The target was the RHS repeat protein of Escherichia coli.

Target sequence: IEYDKRGRPVSVTEGGLTRSMGYDAAGRITVLTNENGSQSMFRYDPVDRLTEQRGFDGRTQRYQYDLTGKLTQSEDEGLITLWHYDASDRITRRTVNGDPAEQWQYDE

Starting minibinder sequence: GEIREYMKMTDDYLHHPVEKGDTVIVITGDLKTGILKAEIRSKTVNDGIEILMYAMSKLPFPVIIDPLVFQRLPDELVANVRLIKVPKQ

All structures and effects on binding described here were computed, and none was measured.

Round 1 changed the binder's R to Q at position 72, and the variant was predicted to bind more weakly than the starting design. R72, in strand 5, had made a backbone hydrogen bond to target Y63 and rested against target Y63 and L71. The variant could not be placed reliably, so the contacts of the shorter, neutral glutamine were unknown. The starting design remained the current lead.

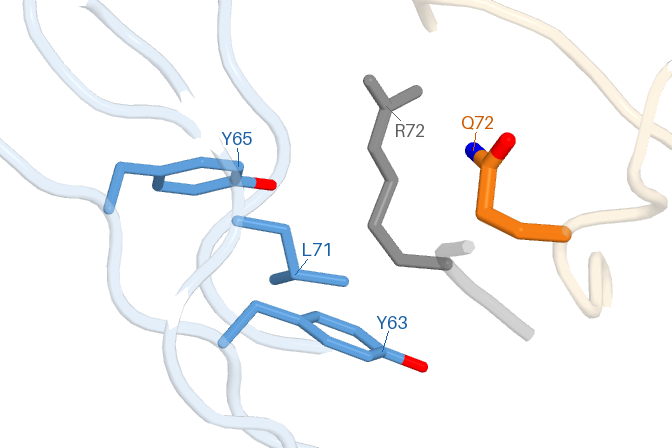
R to Q at position 72, overlaid on the earlier pose, with the old side chain gray, the new one orange, and target Y63, Y65 and L71 blue. Throughout, dashed lines are the polar contacts of just the one model drawn; the text counts only contacts that most of the models share.

In round 2, M to L at position 53 reduced predicted binding. M53 reached from helix 1 to target R19. A flexible methionine may follow the long arginine side chain better than a branched leucine, but the variant gave no dependable pose in which to check this.

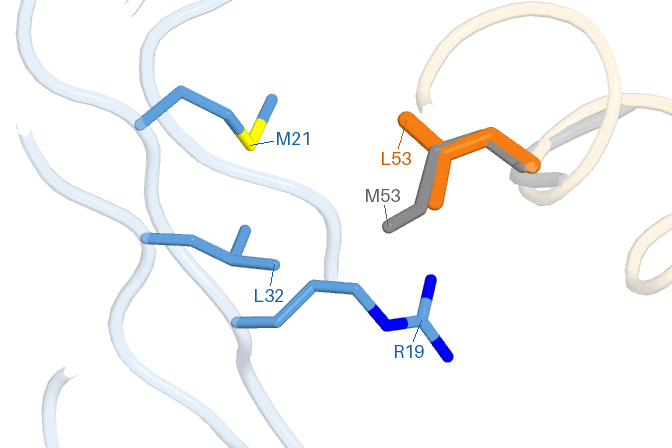
M to L at position 53, overlaid on the earlier pose near target R19, M21 and L32.

Round 3 tested V to T at position 24, which also weakened predicted binding. V24, in strand 3, had no lasting contact with the target, and the variant's placement was uncertain. The interface contacts did not explain the loss.

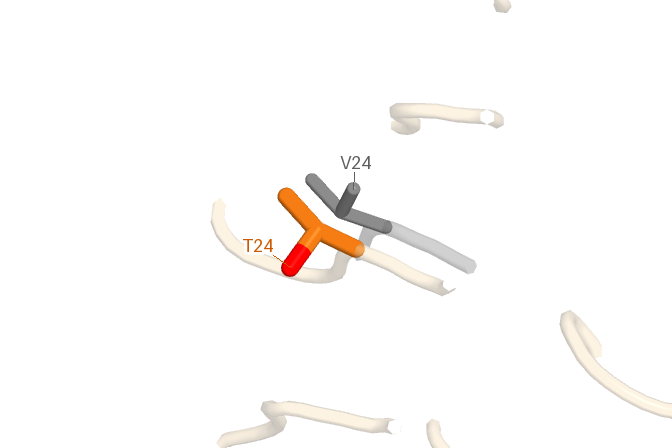
V to T at position 24, overlaid on the earlier pose, with no target residue close enough to draw.

Round 4 combined F to Y at position 70, R to H at position 72 and L to F at position 73, and predicted binding was reduced. In strand 5, F70 had lain against target F42 and made backbone hydrogen bonds to target Q53 and Y63. R72 had met target Y63 and L71, and L73 had met target W83. No reliable complex emerged, and the effects of the edits could not be separated.

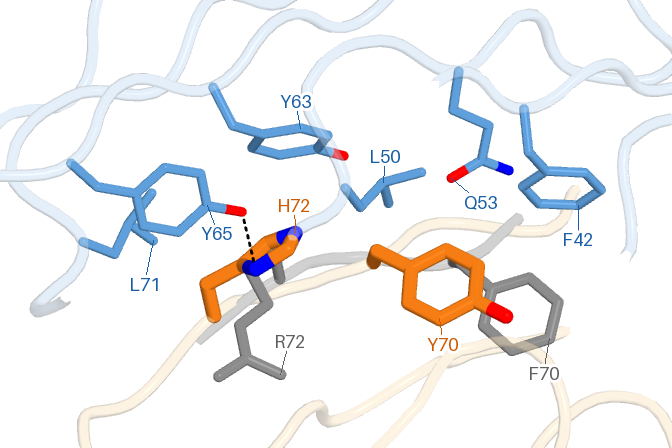
R to H at position 72 and F to Y at position 70, with target F42, L50, Q53, Y63, Y65 and L71.

With G to D at position 34, I to Q at position 64 and R to Q at position 72, the round 5 variant was predicted to bind more weakly. Binder G34, in strand 4, had no persistent target contact, while I64, in strand 5, had leaned on target E35. The pose was again uncertain. The edit at position 72 had already been unfavorable alone, so little could be learned about the other two.

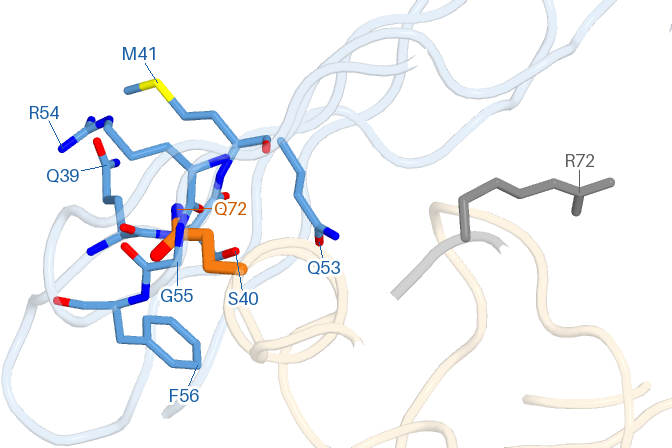
R to Q at position 72, overlaid on the earlier pose, with target residues including S40, Q53 and F56.

Round 6 introduced N to D at position 46, and predicted binding fell. N46, in helix 1, had hydrogen-bonded to the backbone of target G27 and I29 and touched I29. Asparagine can donate hydrogen bonds to backbone carbonyls, whereas charged aspartate cannot. This offered a plausible explanation, though the variant had no trustworthy pose.

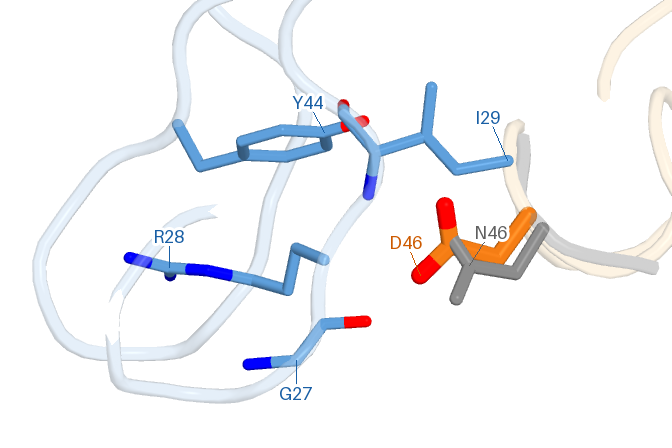
N to D at position 46, overlaid on the earlier pose near target G27, R28, I29 and Y44.

In round 7, L to N at position 68, F to Y at position 70 and Q to N at position 71 together reduced predicted binding. Binder L68 and F70 had covered target F56 and F42, respectively, while Q71 only grazed target Y63. Added polarity against those aromatic rings may have been costly, but the variant's placement was unresolved and no edit was isolated.

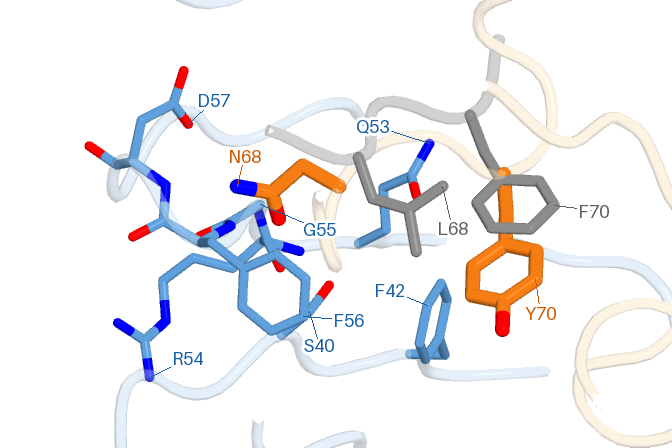
F to Y at position 70 and L to N at position 68, overlaid on the earlier pose near target F42, Q53 and F56.

Round 8 changed R to I at position 72, and the design was predicted to bind more tightly. I72 lacked the backbone hydrogen bond to target Y63, but kept contact with target Y63 and L71 and added L50. Binder P74 also reached target I91. The nonpolar side chain probably suited this leucine and tyrosine patch in this setting. The variant became the current lead.

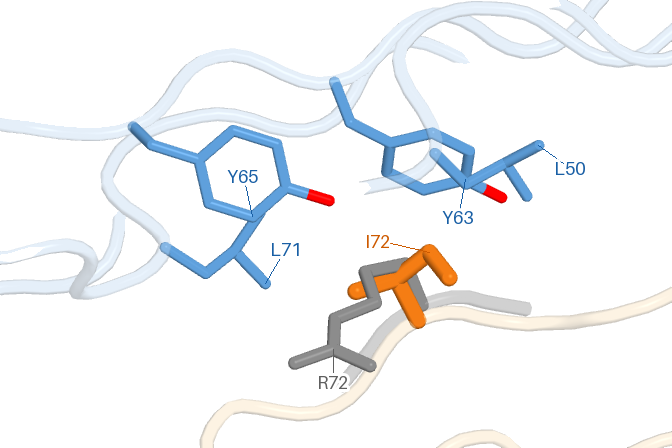
R to I at position 72, with target L50, Y63, Y65 and L71.

Round 9 made the edit D to E at position 66, leaving predicted binding about the same. D66, in strand 5, had brushed target N36, and E66 held no stable contact. Binder M53 gained contact with target L32, and binder V63 and I65 engaged target R19, the former through a backbone hydrogen bond. Meanwhile, binder M56, P74 and V86 lost target R19, I91 and L17, respectively. These shifts may have offset each other, and the edit was not kept.

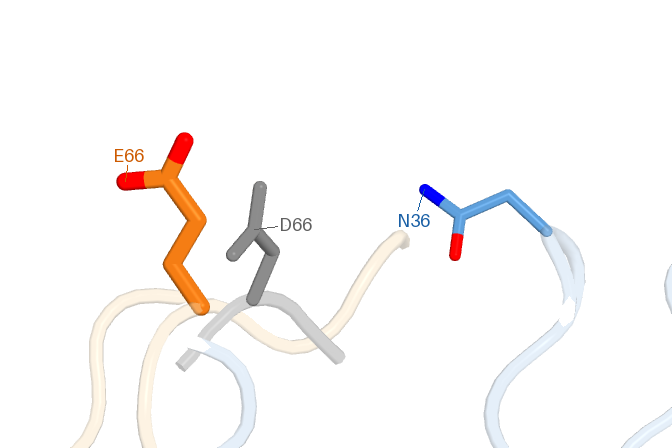
D to E at position 66, with target N36.

Round 10 brought together S to A at position 57, F to L at position 70 and I to A at position 72, and the variant was predicted to bind much more weakly. S57, in helix 1, had scarcely met target E14. The other edits shrank the side chains covering target F42, L50, Y63 and L71. Lost nonpolar contact was a reasonable suspect, although no credible pose was obtained and the edits were not tested separately.

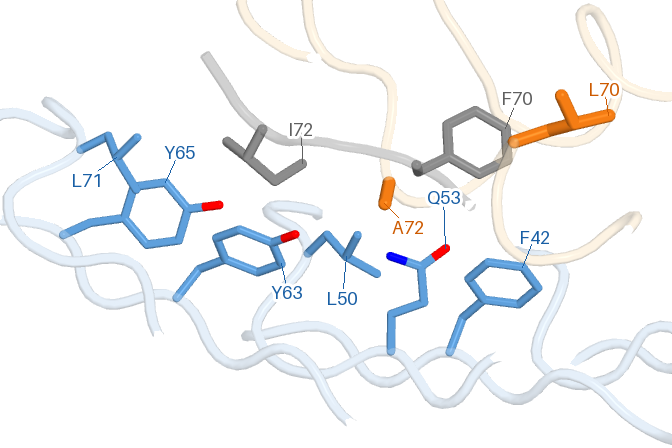
I to A at position 72 and F to L at position 70, overlaid on the earlier pose near target F42, L50, Y63 and L71.

In round 11, P to D at position 67 greatly improved predicted binding. Both residues made only glancing contact with target F56, so the contacts did not account for the gain. Proline lacks a backbone NH and fits poorly in many strands, and replacing it may have helped strand 5 lie along the target. The added negative charge could also have contributed. This design, carrying D67 and I72, became the current lead.

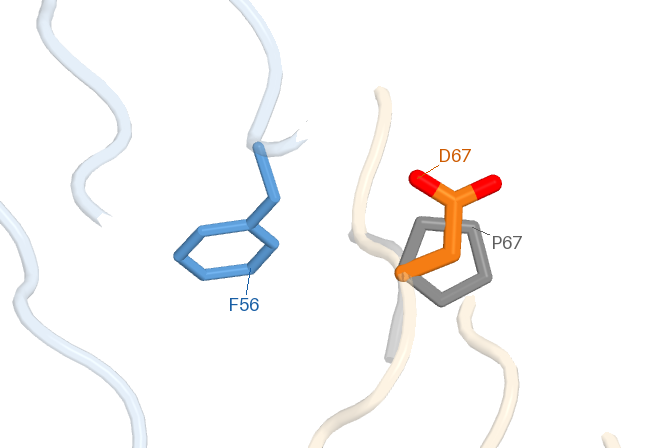
P to D at position 67, with target F56.

Round 12 tested F to Y at position 70 alone, and predicted binding was reduced. Y70 retained contact with target F42 and the backbone hydrogen bonds to target Q53 and Y63, and also reached target L50. Binder L68 gained contact with target F42 and a backbone hydrogen bond to target Q53. The extra contacts thus brought no benefit, perhaps because placing a hydroxyl in nonpolar surroundings carried a cost.

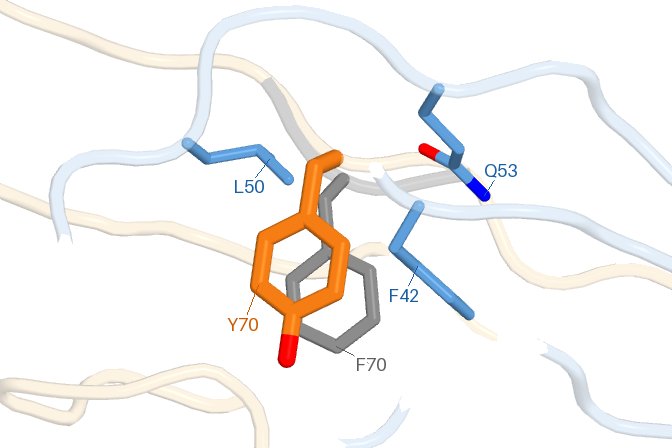
F to Y at position 70, with target F42, L50 and Q53.

The round 13 variant carried I to L at position 25, I to M at position 65 and I to R at position 72, and was predicted to bind more weakly. Position 25, in strand 3, stayed clear of the target. M65 preserved the backbone hydrogen bonds to target N34 and E35 and the contact with target F56. R72 regained its backbone bond to target Y63 but lost target L50. The result agreed with round 8, although the other edits might have shared the cost.

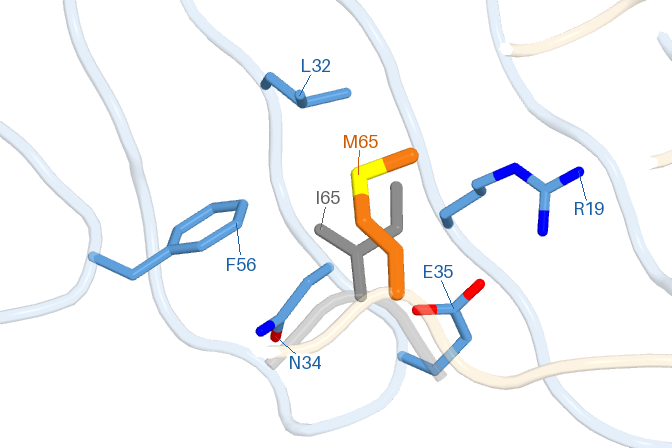
I to M at position 65, with target R19, L32, N34, E35 and F56.

Round 14 combined N to Q at position 46, L to M at position 68 and Q to L at position 71, which lowered predicted binding. Q46 gave up the hydrogen bonds to the backbone of target G27 and I29, instead touching target R28 and hydrogen-bonding to target Y44. M68 settled against target L32, F42 and F56, where leucine had only skimmed L32 and F56, and binder I49 gained target F42. Binder position 71 remained marginal. Glutamine may have been too long to reproduce the bonds of N46, but its effect was not isolated.

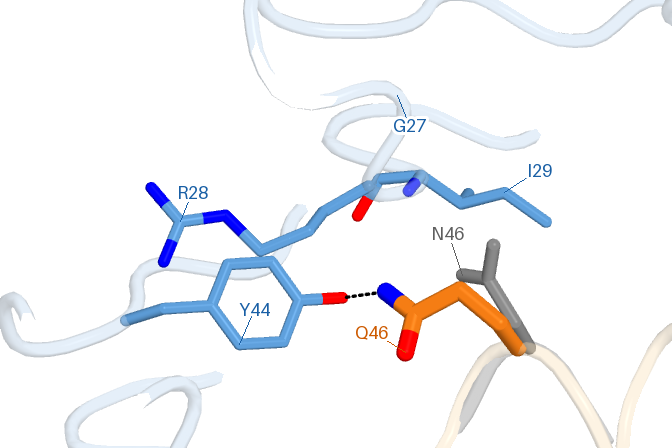
N to Q at position 46, with target G27, R28, I29 and Y44.

In round 15, I to Q at position 72 left predicted binding essentially unchanged. Q72 lost target L50, kept target Y63 and L71, and added contact with target Y65 and a backbone hydrogen bond to Y63. Binder I64 lost target L17. Glutamine had been unfavorable in round 1 but matched isoleucine here, suggesting that its value depended on the surrounding sequence, which now included D67. The current lead kept I72.

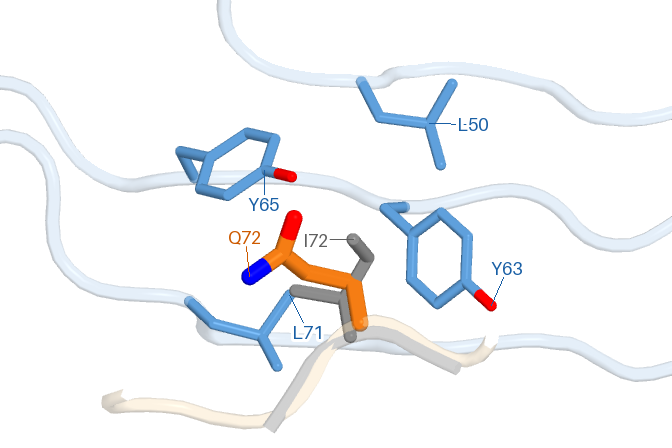
I to Q at position 72, with target L50, Y63, Y65 and L71.

Round 16 introduced K to E at position 8, D to E at position 67 and I to Q at position 72, and predicted binding improved. Position 8, in strand 1, had no steady contact before or after, and E67, like D67, just brushed target F56. Q72 exchanged target L50 and L71 for Y65 and a backbone hydrogen bond to Y63, against which it still rested. Binder L68 gained a backbone bond to target Q53, while binder I64 and P74 lost target L17 and I91, respectively. Because Q72 alone had been neutral, the gain probably involved the other edits or the combination. All three were carried into the current lead.

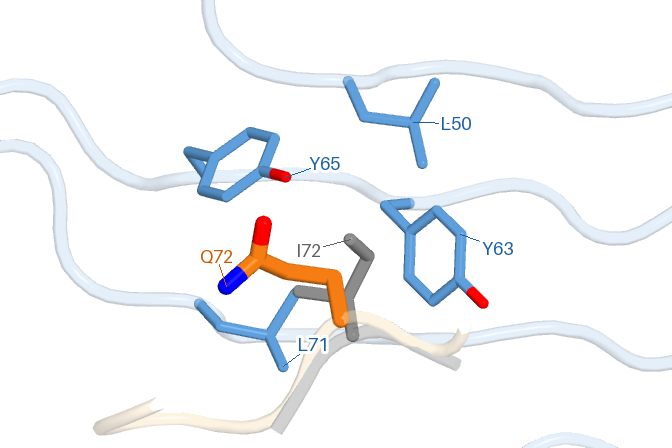
I to Q at position 72, with target L50, Y63, Y65 and L71.

After the round 17 edit, F to T at position 70, the design was predicted to bind more weakly. T70 touched target Q53 but lost target F42 and the backbone hydrogen bonds to target Q53 and Y63. Binder L68 also lost its bond to target Q53, and Q72 lost target Y65. New contacts of binder L68 with target F56 and P74 with target I91 did not compensate. The phenyl ring may have both covered target F42 and held the strand in place.

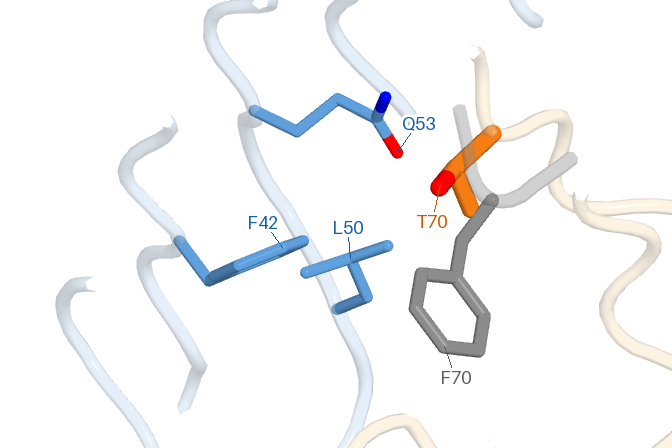
F to T at position 70, with target F42, L50 and Q53.

Round 18 combined I to V at position 64, D to E at position 66 and L to F at position 68, and predicted binding was reduced. V64 kept target E35 but lost N36, and position 66 still only grazed target N34 and F56. F68 lay against target L32, F42 and F56 but lacked the backbone hydrogen bond to target Q53. Binder Q72 gained a hydrogen bond to target Y65, while F70 lost its backbone bond to target Y63 and M53 lost target M21. The bulkier ring may have disturbed strand pairing, though the edits were not separated.

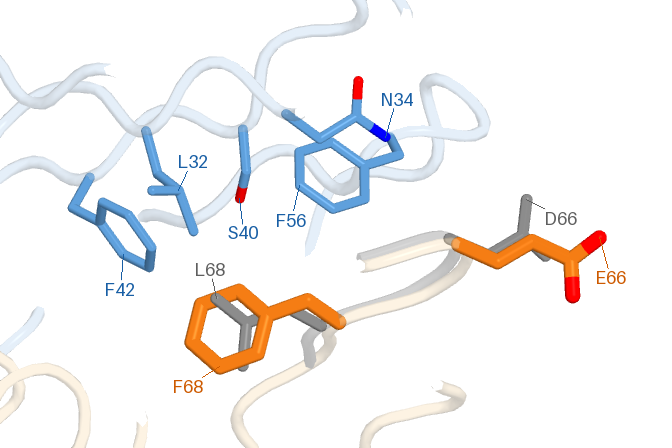
L to F at position 68 and D to E at position 66, with target L32, N34, S40, F42 and F56.

The best design overall came from round 16. It differed from the start by K to E at position 8, P to E at position 67 and R to Q at position 72, and was predicted to bind much more tightly, with a confidently modelled interface.

Final sequence: GEIREYMEMTDDYLHHPVEKGDTVIVITGDLKTGILKAEIRSKTVNDGIEILMYAMSKLPFPVIIDELVFQQLPDELVANVRLIKVPKQ

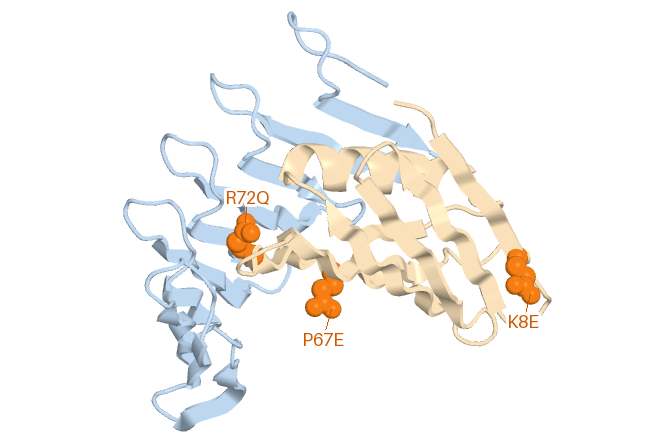
The whole final complex, with the target pale blue, the binder pale orange and the side chains that differ from the start shown as orange spheres.

For this target, the predictions favored a binder whose strand 5 was held by backbone hydrogen bonds, from I65 to target N34 and E35, L68 to target Q53, F70 to target Q53 and Y63, and Q72 to target Y63. Position 70 was best served by phenylalanine against target F42. Position 67 favored an acidic residue over proline, and position 72 accepted isoleucine or, once that proline was gone, glutamine. In helix 1, the predictions favored asparagine at position 46 for the backbone of target G27 and I29, and methionine at position 53 for target R19 and M21. Nonpolar binder residues completed the interface, although they were little explored: V45 and I49 near target I29, M56 at target R19, I64 at target E35 and N36, L73 and P74 at target W83, and V86 at target L17.

The changes predicted to be unfavorable on their own included tyrosine or threonine at binder position 70, aspartate at 46, leucine at 53 and threonine at 24. Larger side chains at position 68 added contacts but appeared only in combinations with weaker predicted binding, so more contact alone was not a dependable guide.